# Minibinder design against an Asgard group redox-active protein

The target is a redox-active protein from the Asgard group.

Target sequence: MKIISKDENIPETAKKIMLEKSGNCAQAVFGTYVEQLGLGKVDYDTCLKITSAFGGGIARTGNVCGALTGAIMVIGLKYGGIKREDQEKTNEVVGKLLNEFKLLNGSIICRELINHDLITDEDVKLAFQNESFNNCPKFVEDASMMLEKLL

Starting minibinder: MLVEAENPKSDADALRKIRDFIDELAADPENGYYVARRVYRKDGRIFANLYPVRDPNAERVPPDAEVEEQ

A model of the two together, with the target as the first chain:
């Protein structure tokens, strides 16, 4: 067996899923962190199913970045609950994630992060043709690094 | 982690080599635990993407794993 390359950390593993086009941004973050941290009783396939429609800023509508919605779901598994105190803690942690990500990347909104409209079907078609999602691996890595500080 | 199965006799031999390598890593806790989710052939060479996991008893390679063509 020959080692070709070695990931240094979990954020790099999540980024690699994006580089290999093996899932959307939300699948990359949520699936990787649940698998490696053993959060909740959710298997890997269930993680991928739950996050299927969060790519392209929620169903390719260009809304909240999939890397962030994936990270929010991880935070939900760690801190979430039915009690008001659990919800308040979860909101506080998510607020820190969103603030730090916005400071680094200028936005939390997919169409702003990629600098491309995703309003019409033609916008979405052009975004894929123009390779406008090329920075999404970086956003996955950034969200993952920020997430680790909060867990 | 990306790895290559060197000089396999068959696809089954490549999958066995990958499993054995993951088991060898697991024998030393400092190496960590890995699973193969995808095994593929590219330009006649066989590769596996190994993903770190926390469970020391995770199934190394899916029982129905096949070598995918790239």
């Amino acid at each position: 067996m020959k080692i070709i390359s070695k990931d240094e950390n979990i954020p790099e593993t999540a980024k690699k899923i994006m580089l290999e086009k093996s899932g959307n941004c939300a699948q990359a973050v949520f699936g990787t962190y649940v698998e490696q941290l053993g959060l909740g009783k959710v298997d890997y396939d269930t993680c991928l199913k739950i996050t299927s429609a969060f790519g392209g800023g929620i169903a390719r509508t260009g809304n909240v970045c999939g890397a962030l919605t994936g990270a929010i779901m991880v935070i939900g598994l760690k801190y979430g609950g039915i009690k008001r105190e659990d919800q308040e803690k979860t909101n506080e942690v998510v607020g820190k994630l969103l603030n730090e990500f916005k400071l680094l990347n200028g936005s939390i909104i997919c169409r702003e992060l990629i600098n491309h409209d995703l309003i019409t079907d033609e916008d979405v078609k052009l975004a894929f043709q123009n390779e406008s999602f090329n920075n999404c691996p970086k956003f996955v890595e950034d969200a993952s690094m920020m997430l680790e500080k909060l867990l | 982690m990306l790895v290559e199965a060197e000089n396999p006799k068959s696809d089954a031999d490549a999958l066995r080599k990958i499993r054995d390598f993951i088991d060898e890593l697991a024998a030393d806790p400092e190496n960590g635990y890995y699973v193969a989710r995808r095994v593929y052939r590219k330009d006649g060479r066989i590769f596996a993407n190994l993903y770190p996991v926390r469970d020391p008893n995770a199934e190394r390679v899916p029982p129905d794993a096949e070598v995918e063509e790239q």

All structures and binding effects described here are computed, and none is measured.

## The first and third strands

The first variant combines L2I, F21L and N49E. Binder Leu2 pairs its backbone with target Ile4 and Ser5, Phe21 rests on target Met1 and Ile3, and Asn49 hydrogen-bonds to target Glu20. The predicted call is that binding is down. No reliable pose emerges, and the starting design remains the incumbent. Placing a carboxylate near target Glu20 may contribute.

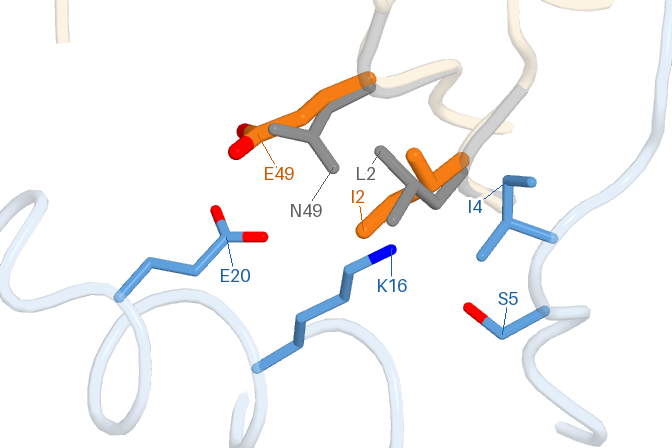
L2I and N49E overlaid on the earlier pose near target Ile4, Ser5, Lys16 and Glu20, with old side chains gray, new ones orange and target residues blue. Each close-up shows one of several predicted models, with close polar atoms joined by dashes; the text counts only contacts that most of the models share.

N49H and Y51L replace both third-strand residues that hydrogen-bond to target Glu20; Tyr51 also touches target Thr13 and Ile17. Relative to the incumbent, the pair is predicted to bind far better, and both are kept. His49 lies against target Lys16, Ile17, Glu20 and Ser22, hydrogen-bonding to the serine, while Leu51 meets target Glu35 and Tyr44. These new partners suggest that the strand reseats, with an imidazole suiting a partly polar, partly hydrophobic patch. Neither mutation can be credited alone.

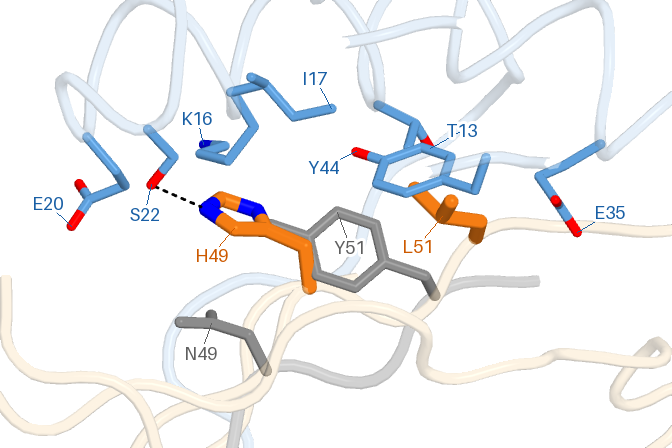
N49H and Y51L with target Thr13, Lys16, Ile17, Glu20, Ser22, Glu35 and Tyr44.

Next come A5P, H49V and E66P. Binder Ala5 grazes target Met1, His49 occupies the patch around target Ser22, and Glu66 has no lasting contact. The set is expected to weaken binding greatly and is dropped. Its placement is uncertain, but valine can supply neither histidine's reach nor its side-chain hydrogen bond, a plausible cost.

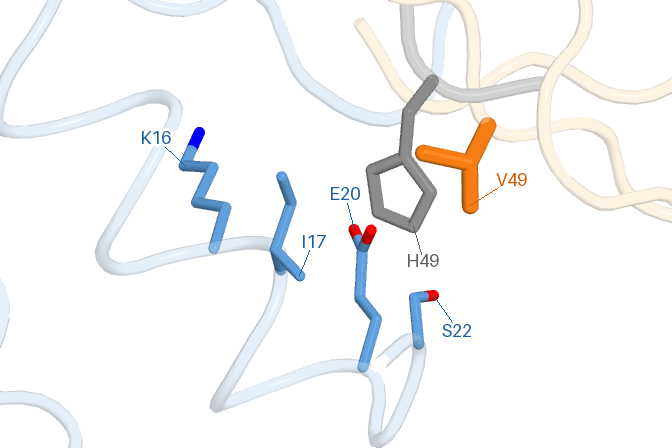
H49V with target Lys16, Ile17, Glu20 and Ser22.

## The second strand and its neighbours

K17M changes a binder helix residue that touches target Met1. It comes with R38L, where the arginine hydrogen-bonds to the backbone of target Ser22 and lies against target Tyr44 and Leu48. Modelled binding deteriorates sharply, so the incumbent stays. Without a dependable pose, the contacts do not reveal which mutation is responsible.

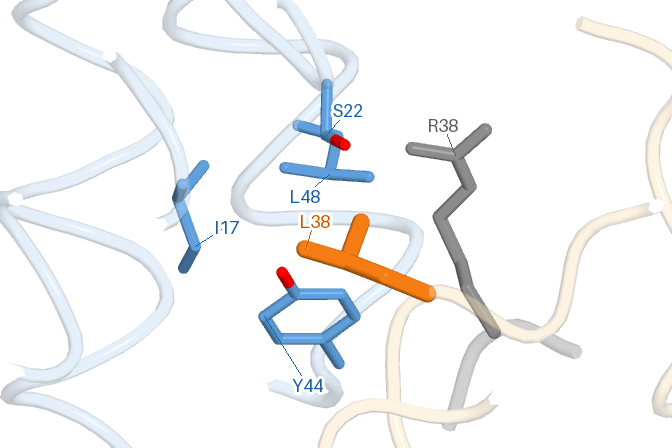
R38L with target Ile17, Ser22, Tyr44 and Leu48.

Another variant carries L2Y, R38M and E68R. Besides its backbone pairing, binder Leu2 now touches target Ile4 and Glu20. Arg38 spans target Ser22, Tyr44 and Leu48, and Glu68 has no regular partner. Per the model, the trio probably enhances recognition of the target, and it becomes the incumbent.

Tyr2 keeps the earlier contacts and also reaches target Lys16. Met38 settles against target Ile17 and Tyr44, and Arg68 forms a salt bridge with target Asp45. The larger ring, the flexible hydrophobic chain and the complementary charge could each help. Position 38 evidently does not require arginine in this setting.

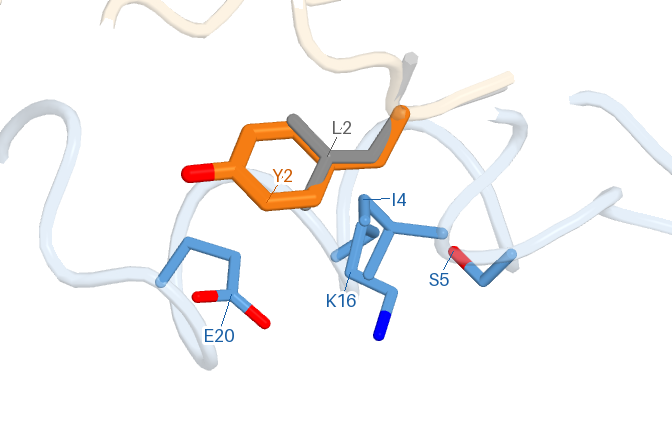
L2Y with target Ile4, Ser5, Lys16 and Glu20.

## Pairing with the target's N-terminal strand

Y2I, E4D and L15E are tried together. Binder Tyr2 covers target Ile4, Lys16 and Glu20, Glu4 pairs with the backbone of target Lys2 and touches target Ile4, and Leu15 makes no persistent contact. As a result of these mutations, predicted affinity decreases steeply, and none is kept.

Ile2 and Asp4 preserve the backbone pairing, but binder positions 2 and 49 both lose target Lys16, and the Arg68 salt bridge disappears. Glu15 stays off the target and might disturb the binder's own helix. Strand pairing alone appears insufficient.

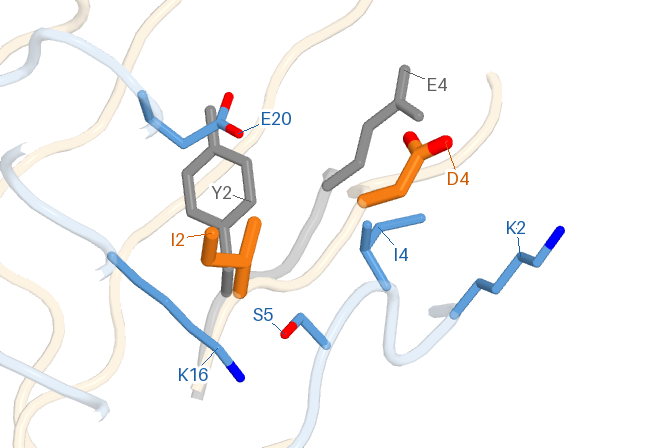
Y2I and E4D with target Lys2, Ile4, Ser5, Lys16 and Glu20.

Y2K replaces the same tyrosine, alongside V53R at a binder loop residue that leans on target Glu35. The computed call is that binding is far down, leaving the incumbent in place. No convincing pose is found. Both new charges could in principle pair with target glutamates, but lysine lacks the ring's broad surface and may be repelled by target Lys16.

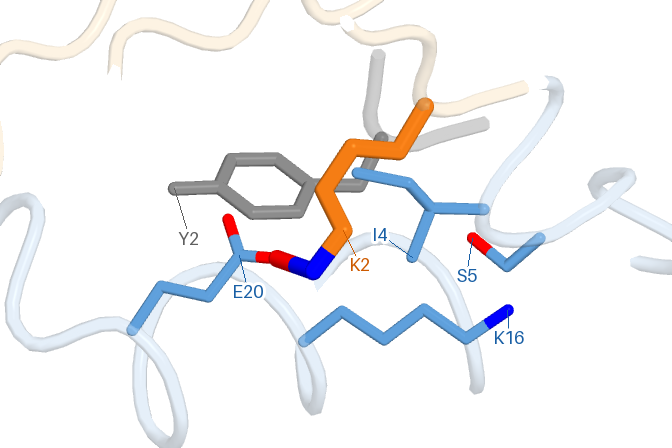
Y2K with target Ile4, Ser5, Lys16 and Glu20.

Y2A, A5V and R54A alter that tyrosine and two light binder contacts, Ala5 with target Met1 and Arg54 with target Gln36. Against the incumbent, this variant is predicted to bind much worse and is set aside. The pose is unresolved, though a methyl group at position 2 would presumably leave much of target Ile4, Lys16 and Glu20 uncovered.

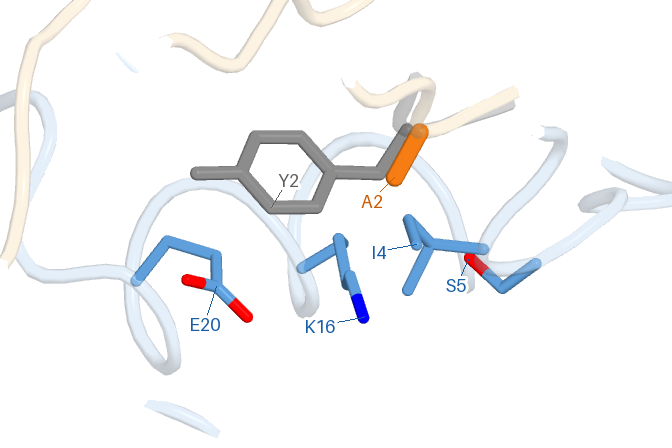
Y2A with target Ile4, Ser5, Lys16 and Glu20.

E4S changes the binder residue paired with target Lys2, and P52E changes a proline resting on target Thr13. Together they are expected to weaken binding severely, and neither is retained. The model cannot place the binder with confidence. Serine may offer target Ile4 too little surface, while glutamate gives up proline's rigid, nonpolar ring.

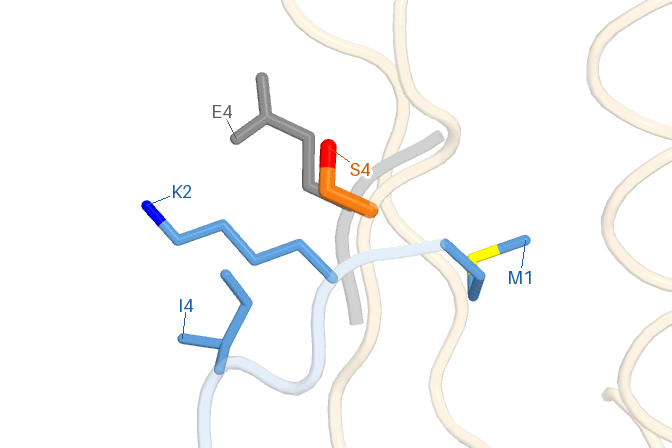
E4S with target Met1, Lys2 and Ile4.

## The helical face and the flanking contacts

E6D comes with H49E. Binder Glu6 touches target Lys2 and hydrogen-bonds to its backbone, while His49 contacts target Lys16, Ile17, Glu20 and Ser22. Predicted binding deteriorates heavily, and the pair is discarded. There is no trustworthy pose, but this is the second losing variant with glutamate at 49, consistent with repulsion from target Glu20.

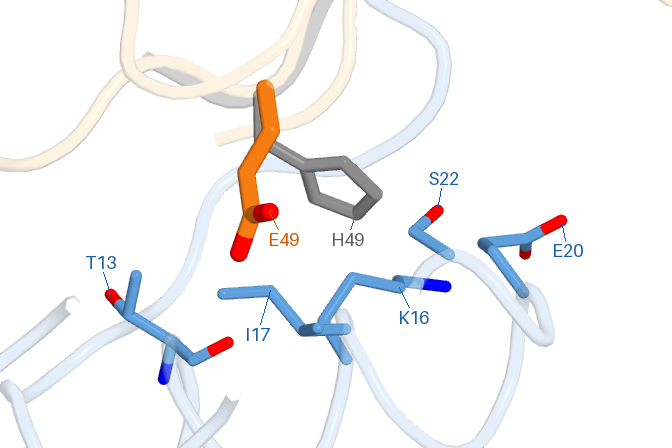
H49E overlaid on the earlier pose with target Thr13, Lys16, Ile17, Glu20 and Ser22.

F21W, M38D and P52N change three nonpolar binder contacts: Phe21 on target Met1 and Ile3, Met38 on target Ile17 and Tyr44, and Pro52 on target Thr13. Per the model, they greatly impair recognition, so the incumbent stands.

Trp21 keeps the same partners, but Asp38 has no stable contact and Asn52 only brushes target Gln36. Binder His49 also leaves target Ile17 and Glu20. A short, charged side chain at 38 probably suits the hydrophobic patch poorly, although the mutations cannot be separated.

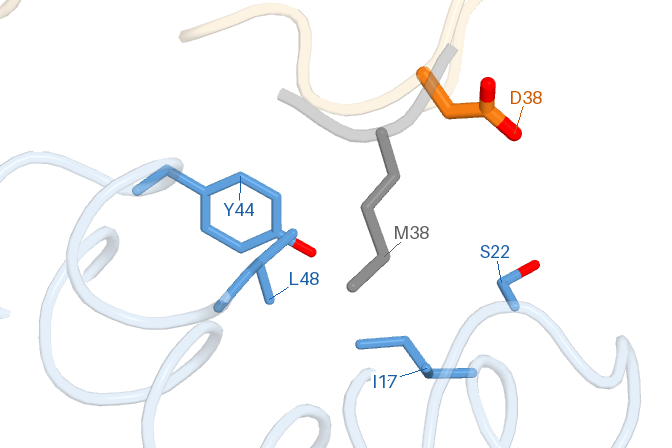
M38D with target Ile17, Ser22, Tyr44 and Leu48.

M1L is combined with E6D. Binder Met1 lies against target Ile3 and Lys6 and makes a backbone hydrogen bond to target Asp7, while Glu6 holds target Lys2. With these mutations, computed affinity falls a long way, and neither is adopted. The binder has no well-defined placement. Aspartate may be too short at 6, or branched leuc's shape may fit less well at 1.

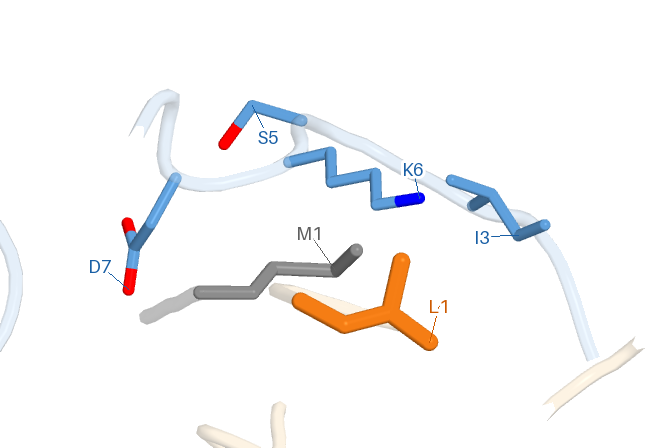
M1L with target Ile3, Ser5, Lys6 and Asp7.

The next variant has L50M, L51G and R68K. Binder Leu50 skims target Thr13, Leu51 sits against target Glu35 and Tyr44, and Arg68 pairs with target Asp45. The model's call is that binding is sharply down, and the incumbent is unchanged. No firm pose results. Glycine is the likeliest cause, since it removes a packing side chain and tends to destabilize strands.

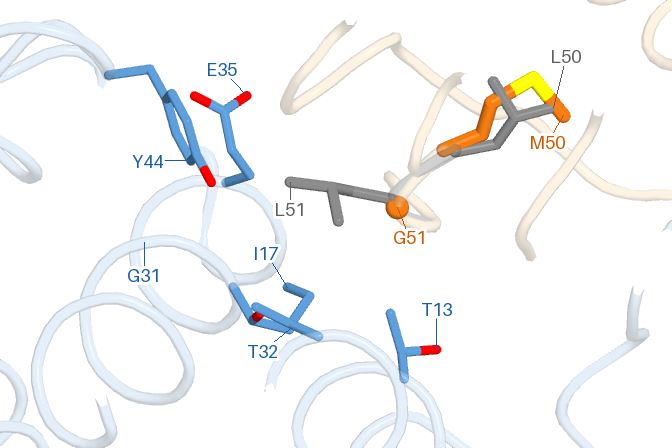
L51G and L50M overlaid on the earlier pose with target Thr13, Ile17, Glu35 and Tyr44.

F21V and P52Q replace the binder rings that touch target Met1 and Ile3, and target Thr13, respectively. Relative to the incumbent, the variant is predicted to bind far worse and is not taken forward. Its pose is uncertain. Valine may fall short of the hydrophobic pair, and all three polar replacements for Pro52 so far belong to losing variants, always with other mutations.

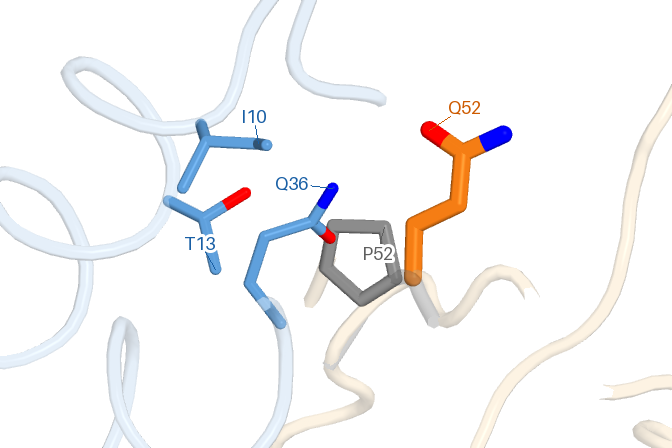
P52Q overlaid on the earlier pose with target Ile10, Thr13 and Gln36.

## The loops and the Glu35 patch

A5P, V53S and A65M all fall in binder loops. Ala5 lightly touches target Met1, Val53 leans on target Glu35, and Ala65 has no consistent contact. The combination is expected to improve binding and becomes the incumbent.

Pro5 now sits against target Met1, as does binder Glu6, which also hydrogen-bonds to that residue's backbone. Ser53 only grazes target Glu35 and Gln36, binder Val35 picks up contact with Glu35, and Met65 stays off the target. Proline may steady the end of the paired strand. Its presence here suggests that the earlier loss with A5P owed more to H49V or E66P.

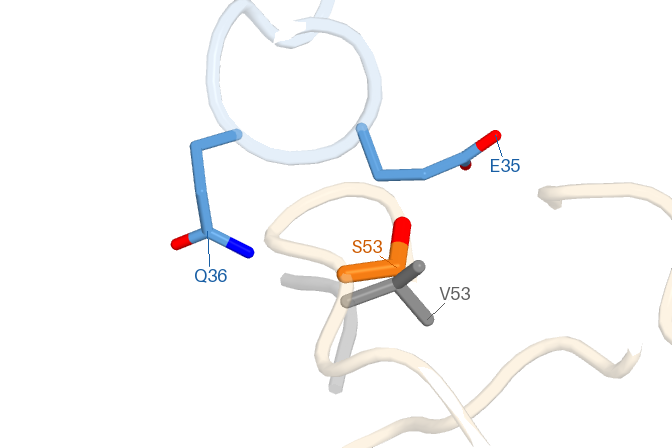
V53S with target Glu35 and Gln36.

R37F and R54K change two binder arginines. Arg37 forms a salt bridge with target Glu35 and rests on target Tyr44, while Arg54 just reaches target Glu35 and Gln36. Modelled binding deteriorates greatly, and the pair is rejected. No credible pose is available, but phenylalanine cannot make the salt bridge, which seems a greater loss than the conservative change at 54.

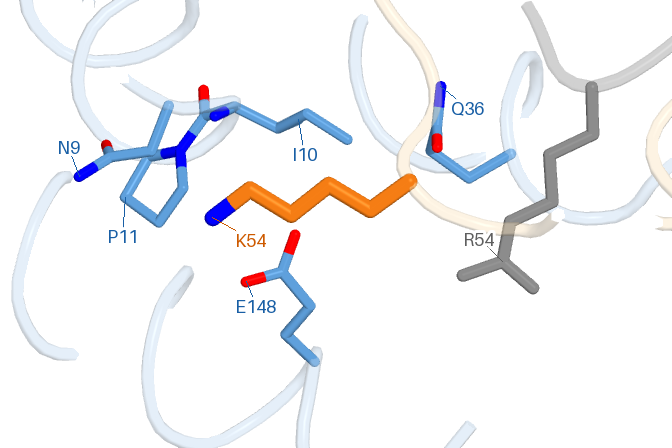
R54K overlaid on the earlier pose with target Asn9, Ile10, Pro11, Gln36 and Glu148.

## What the target wants

The best design carries L2Y, A5P, R38M, N49H, Y51L, V53S, A65M and E68R. It has a confidently modelled interface and is predicted to bind far better than the start.

Final sequence: MYVEPENPKSDADALRKIRDFIDELAADPENGYYVARMVYRKDGRIFAHLLPSRDPNAERVPPDMEVREQ

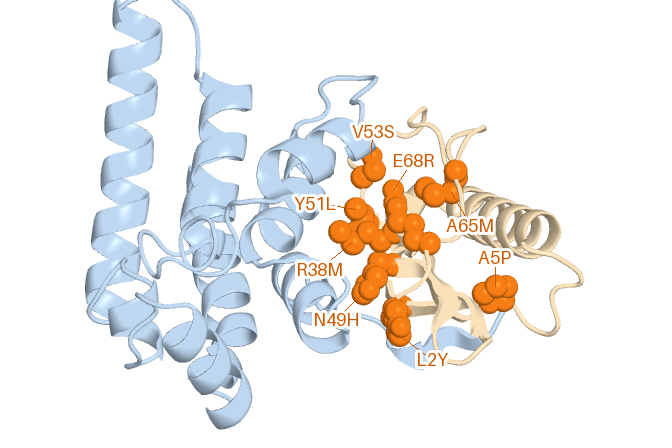
The final complex, with the target pale blue, the binder pale orange and side chains that differ from the start as orange spheres.

Because every variant changes several residues, preferences at single positions are inferences. The predictions favor a binder whose first strand pairs with the target's N-terminal strand, with a broad aromatic side chain at 2 covering target Ile4, Lys16 and Glu20. Binder Met1, Val3, Glu4, Pro5, Glu6 and Phe21 complete the packing around the target's N-terminus.

Against the target's helices, they favor histidine at binder position 49 to pack and hydrogen-bond to target Ser22, and nonpolar Met38, Leu51 and Pro52 to cover target Ile17, Tyr44 and Thr13. Positive charges meet the target's acidic residues: binder Arg37 with Glu35, Lys42 with Glu20, and Arg68 with Asp45.

The predictions argue against acidic side chains at binder positions 38 and 49, smaller or nonaromatic replacements for Tyr2, shortening Glu4 or Glu6, glycine at 51, polar residues at 52, and giving up the charge at 37.